# Designing a minibinder against a DUF2917 domain

This site asks a binder to cover exposed aromatic and aliphatic side chains while accommodating the charged groups around them, most of them acidic. The site spans strands and loops of a DUF2917 domain-containing protein from Caenimonas sedimenti, and a 92-residue minibinder meets it with its second and third helices. All structures and binding effects here are computed, not measured, and may be mistaken.

Target sequence: MLRPMESINVKPNVTRWFAVNLAEGATEELPPAEGRMVVHCRTGALWITHDGDPRDVILDENESYLVDRRDRMMVHALRGSGLEIEVGAG

Starting design: QPLVKIIDAKNPRRSVREGERLLRELERRARRVSGPDGEELARWLRAARVALERVKSAVDAGDVRLIEQRGEIFEIVLDNIIRLLEKVRAQQ

Every replacement is made in the binder. Each trial is built on, and compared with, the best design so far, called the current lead.

## 1. A47E

Binder Ala47, in helix 2, rests against target Trp47. With glutamate there, the modelled interface deteriorates sharply, and no reliable binding arrangement emerges. A larger, charged group probably fits poorly against the indole ring.

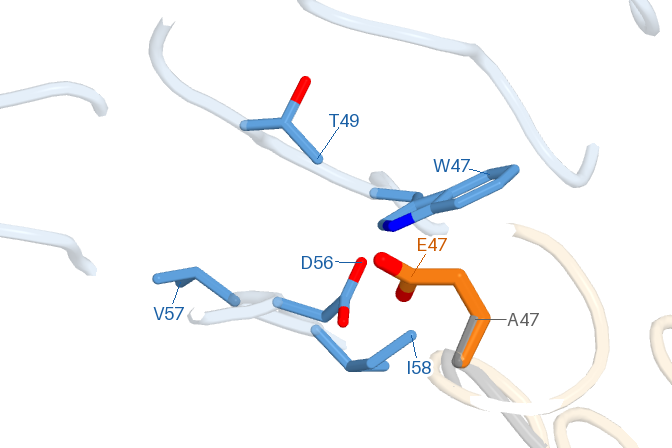
A47E overlaid on the earlier pose near target Trp47, Asp56 and Ile58, with the old side chain gray, the new one orange and target residues blue. Throughout, dashed lines are the polar contacts of just the one model drawn; only those that persist from model to model count as bonds in the text.

## 2. Q1K, A47K, E72L

Binder Gln1, in a loop, grazes target Glu24, Ala47 contacts target Trp47, and Glu72 in helix 3 pairs with target Arg79. The combination is predicted to be strongly deleterious and leaves the placement uncertain. Crowding by lysine at binder position 47 is plausible, but so is a cost from removing the ion pair.

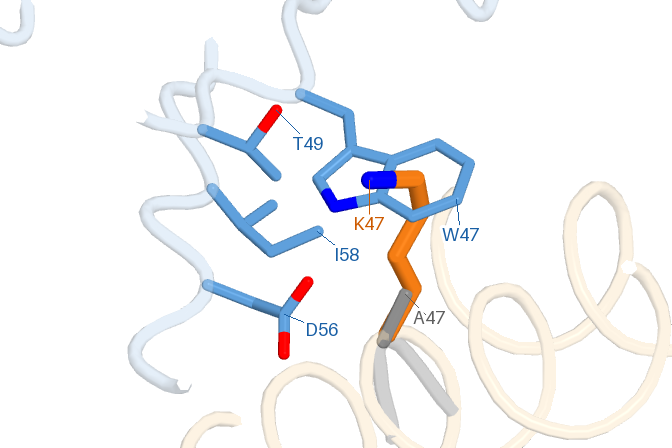
A47K overlaid on the earlier pose beside target Trp47, Thr49, Asp56 and Ile58.

## 3. R46Y, A47R, R54Y

All three lie in helix 2. Binder Arg46 forms a salt bridge with target Asp56, and Ala47 meets target Trp47. Binder Arg54 lies against target Ile58, hydrogen-bonds to its backbone and pairs with target Glu63. The modelled interaction gets much weaker, with no dependable pose. Lost charge pairs and added bulk could both contribute.

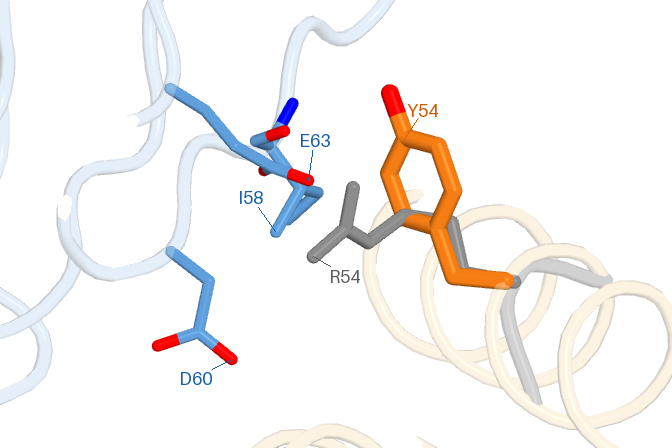
R54Y overlaid on the earlier pose near target Ile58, Asp60 and Glu63.

## 4. W44Q

Binder Trp44, in helix 2, nestles against target Trp47, His76 and Leu78. This variant is predicted to bind far more weakly. The binder adopts a different pose, in which Gln44 contacts target Gly25 and hydrogen-bonds to its backbone. The broad tryptophan ring likely anchors the original arrangement in a way a flexible amide cannot.

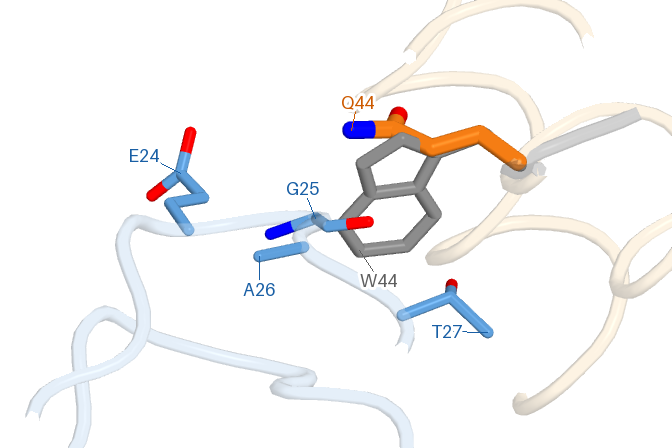
W44Q, with the old binder overlaid on the new pose, near target Glu24, Gly25, Ala26 and Thr27.

## 5. R54P, R70Y, E72D

Binder Arg54 holds target Ile58 and Glu63. In helix 3, Arg70 also pairs with target Glu63, and Glu72 with target Arg79. The modelled interface deteriorates badly, and no convincing complex forms. Both partners of target Glu63 are gone and proline may distort helix 2, though these effects cannot be separated.

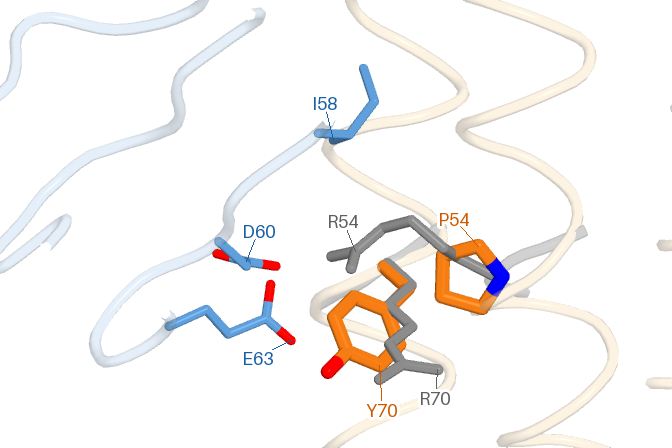
R54P and R70Y overlaid on the earlier pose near target Ile58, Asp60 and Glu63.

## 6. R46Y, R54K

Binder Arg46 pairs with target Asp56, while Arg54 engages target Ile58 and Glu63. Together the replacements are predicted to be highly deleterious. Tyr46 leans on target Arg55 instead. Lys54 still contacts target Ile58 and bridges to Asp60 and Glu63, but lacks the backbone hydrogen bond. Elsewhere, binder Arg70 gains a salt bridge to target Asp60, and Trp44 loses touch with target His76. The new ion pairs apparently cannot make up for the specific contacts lost.

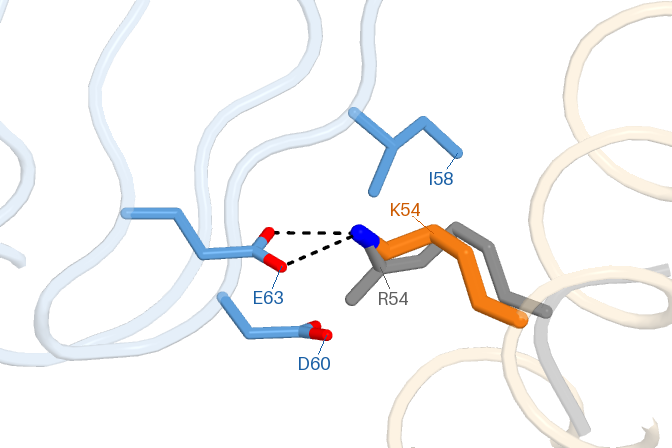
R54K with target Ile58, Asp60 and Glu63.

## 7. A47I

Isoleucine replaces binder Ala47, which sits against target Trp47. The modelled interaction becomes much weaker, and the binder cannot be placed with confidence. Since a nonpolar side chain fares poorly here, as glutamate does, limited room is the likeliest shared explanation.

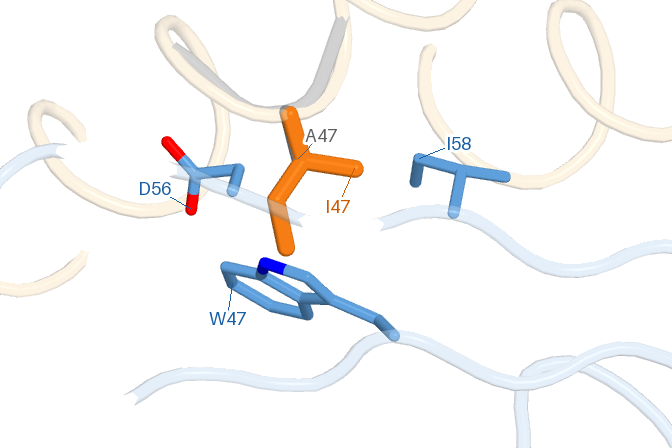
A47I overlaid on the earlier pose beside target Trp47, Asp56 and Ile58.

## 8. R46T

Binder Arg46 makes a salt bridge to Asp56 in a target loop. With threonine, the design is predicted to bind much more weakly. Thr46 only brushes target Pro54 and Asp56, so it is probably too short to bond with this loop.

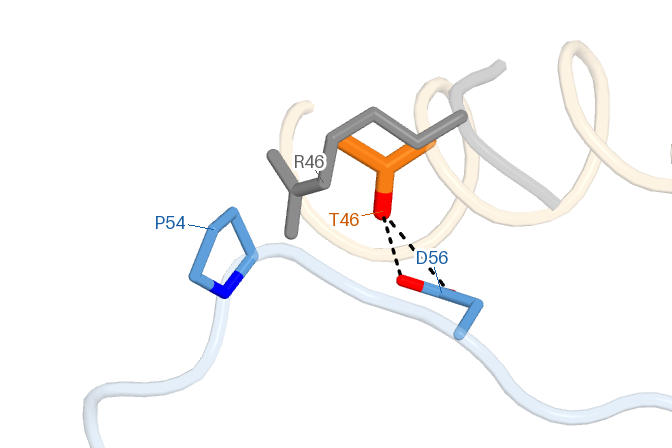
R46T with target Pro54 and Asp56.

## 9. R43M, R70Y, I76V

Binder Arg43, in helix 2, lies against target Trp47. In helix 3, Arg70 pairs with target Glu63, and Ile76 contacts target Leu78 and Arg79. A large deterioration of the modelled interface follows, without a trustworthy pose. Removing positive charge and trimming nonpolar contact may both matter.

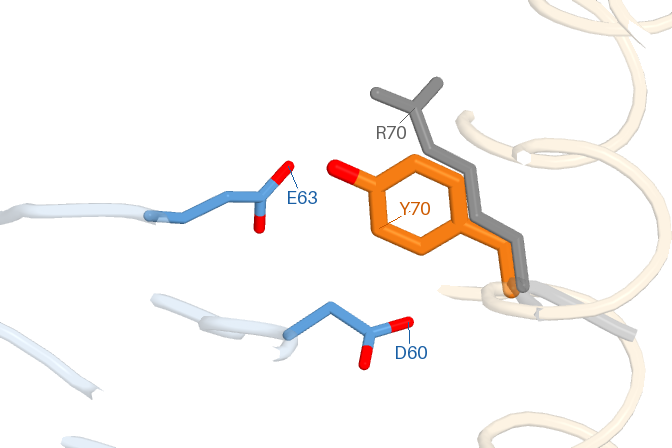
R70Y overlaid on the earlier pose near target Asp60 and Glu63.

## 10. Q69R, R83K

Both positions are in helix 3, where binder Gln69 skims target Asp60 and Arg83 has no lasting target contact. The pair is predicted to be beneficial, and this design becomes the current lead. Arg69 forms a salt bridge with target Asp60, while Lys83 stays unengaged. The new ion pair is the likelier cause, although neither replacement is tested alone.

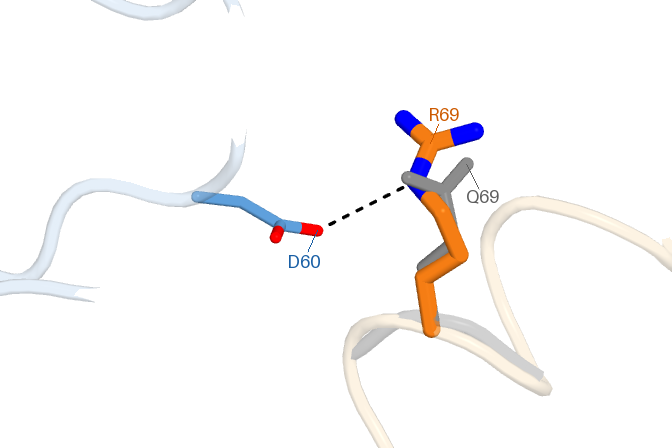
Q69R with target Asp60.

## 11. I76W

In the current lead, binder Ile76 rests on target Arg79. Tryptophan makes the modelled interaction far weaker. It touches more of the target, reaching Ala45, Leu78 and Arg79, so the contacts alone do not explain the loss.

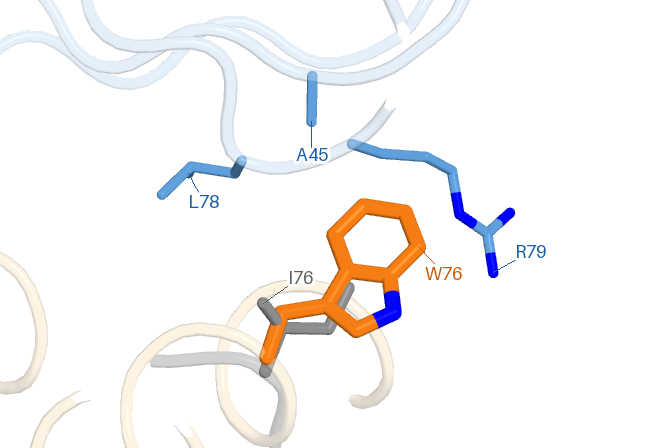
I76W with target Ala45, Leu78 and Arg79.

## 12. W44L, V59A, E72R

Binder Trp44 covers target Trp47, His76 and Leu78, Val59 in helix 2 makes no persistent target contact, and Glu72 pairs with target Arg79. Much weaker binding is predicted, with no settled arrangement. Leucine may cover too little of the patch, and the new arginine may repel target Arg79.

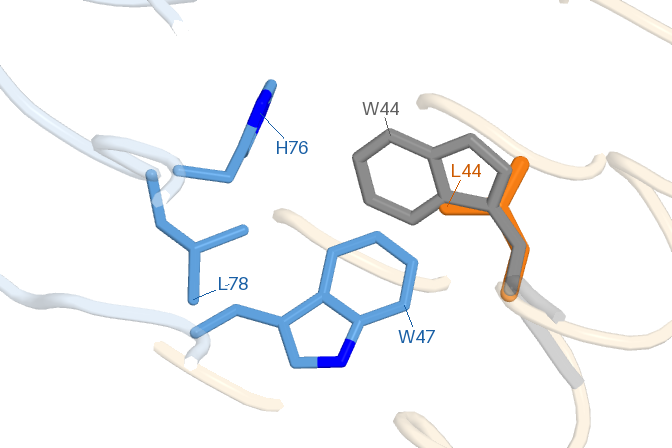
W44L overlaid on the earlier pose near target Trp47, His76 and Leu78.

## 13. V50A

Binder Val50, in helix 2, presses against target Ile58. With alanine, the modelled interface improves, and the replacement joins the current lead. Ala50 only lightly touches target Asp56 and Ile58. Removing the branched side chain may let the helix settle more comfortably against the strand.

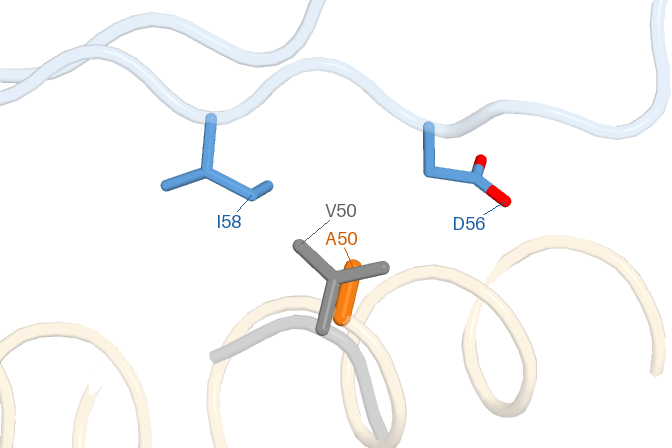
V50A with target Asp56 and Ile58.

## 14. A50F

Binder Ala50 makes glancing contact with target Asp56 and Ile58. Phenylalanine is predicted to be severely deleterious and yields no credible pose. The preference for alanine over valine, and the poor showing of this ring, suggest a tight space.

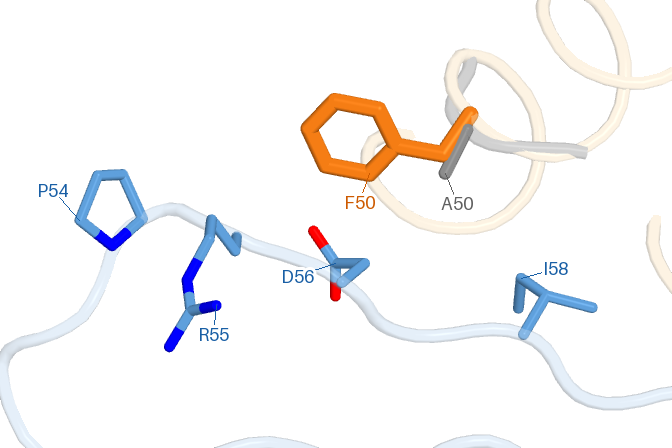
A50F overlaid on the earlier pose near target Pro54, Arg55, Asp56 and Ile58.

## 15. R54Y, R69I, E72P

Binder Arg54 engages target Ile58 and Glu63, Arg69 pairs with target Asp60, and Glu72 with target Arg79. The modelled interaction weakens greatly, leaving the binder's position unresolved. None of the new residues can form a salt bridge, and proline may disrupt helix 3, so no single cause stands out.

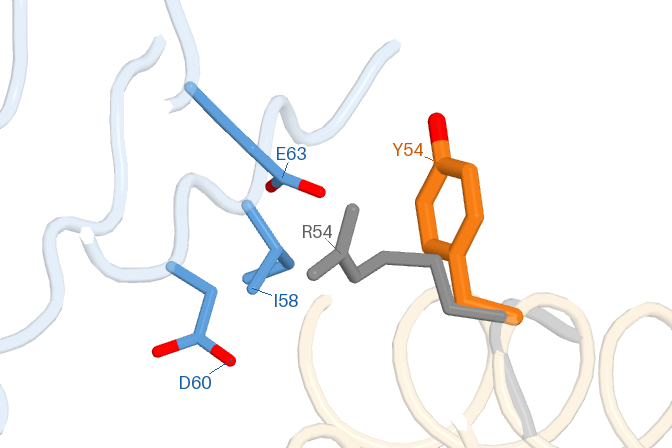
R54Y overlaid on the earlier pose beside target Ile58, Asp60 and Glu63.

## 16. I6V, R46H, V64A

Binder Ile6, in a loop, and Val64, in helix 3, have no stable target contacts, while Arg46 lies against target Asp56 and pairs with it. This design is predicted to bind more tightly and becomes the current lead. His46 hydrogen-bonds to target Asp56 and the backbone of Pro54, while Val6 and Ala64 remain unengaged. Histidine may suit this loop by making bonds that tyrosine and threonine miss, but its contribution is not isolated.

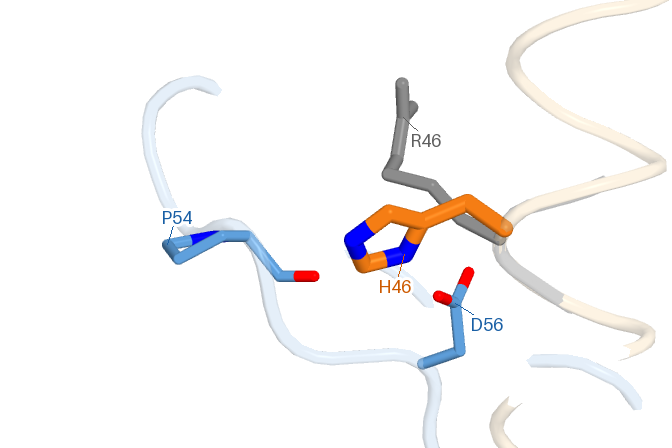
R46H with target Pro54 and Asp56.

## The resulting design

The best design overall comes from trial 16 and carries I6V, R46H, V50A, V64A, Q69R and R83K. Its interface is modelled with confidence, and it is predicted to bind far more tightly than the starting design.

Final design: QPLVKVIDAKNPRRSVREGERLLRELERRARRVSGPDGEELARWLHAARAALERVKSAVDAGDARLIERRGEIFEIVLDNIIKLLEKVRAQQ

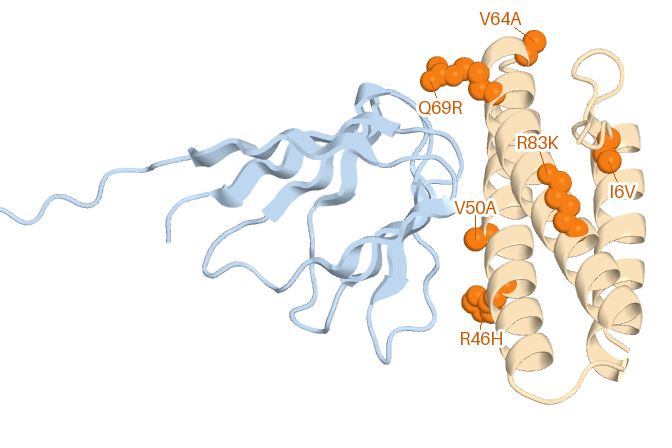
The final complex, with the target pale blue, the binder pale orange and side chains that differ from the start as orange spheres.

## What this target wants from a binder

The predictions favor a close-fitting nonpolar center. Binder Trp44 spans target Trp47, His76 and Leu78, with Arg43 and Ala47 also against the target tryptophan. Alanine is preferred at binder positions 47 and 50. From helix 3, aliphatic side chains complete the patch: Ile73 meets target Ala45, Ile58 and Asp60, Ile76 meets target Leu78 and Arg79, and Val77 meets target Leu78.

Along the acidic edge, the predictions favor well-placed hydrogen-bond donors. Binder His46 engages target Pro54 and Asp56, Arg54 holds target Glu63 and the Ile58 backbone, and Arg69 holds target Asp60 and the Glu61 backbone. Support for these residues comes from combined replacements. The starting salt bridges of binder Arg70 and Glu72 are not among the final contacts, so their importance is uncertain.

The predictions argue against enlarging binder positions 47 or 50, putting tryptophan at 76, giving up Trp44, or leaving target Asp56 without a polar partner. On this surface, fit appears to matter more than the amount of contact.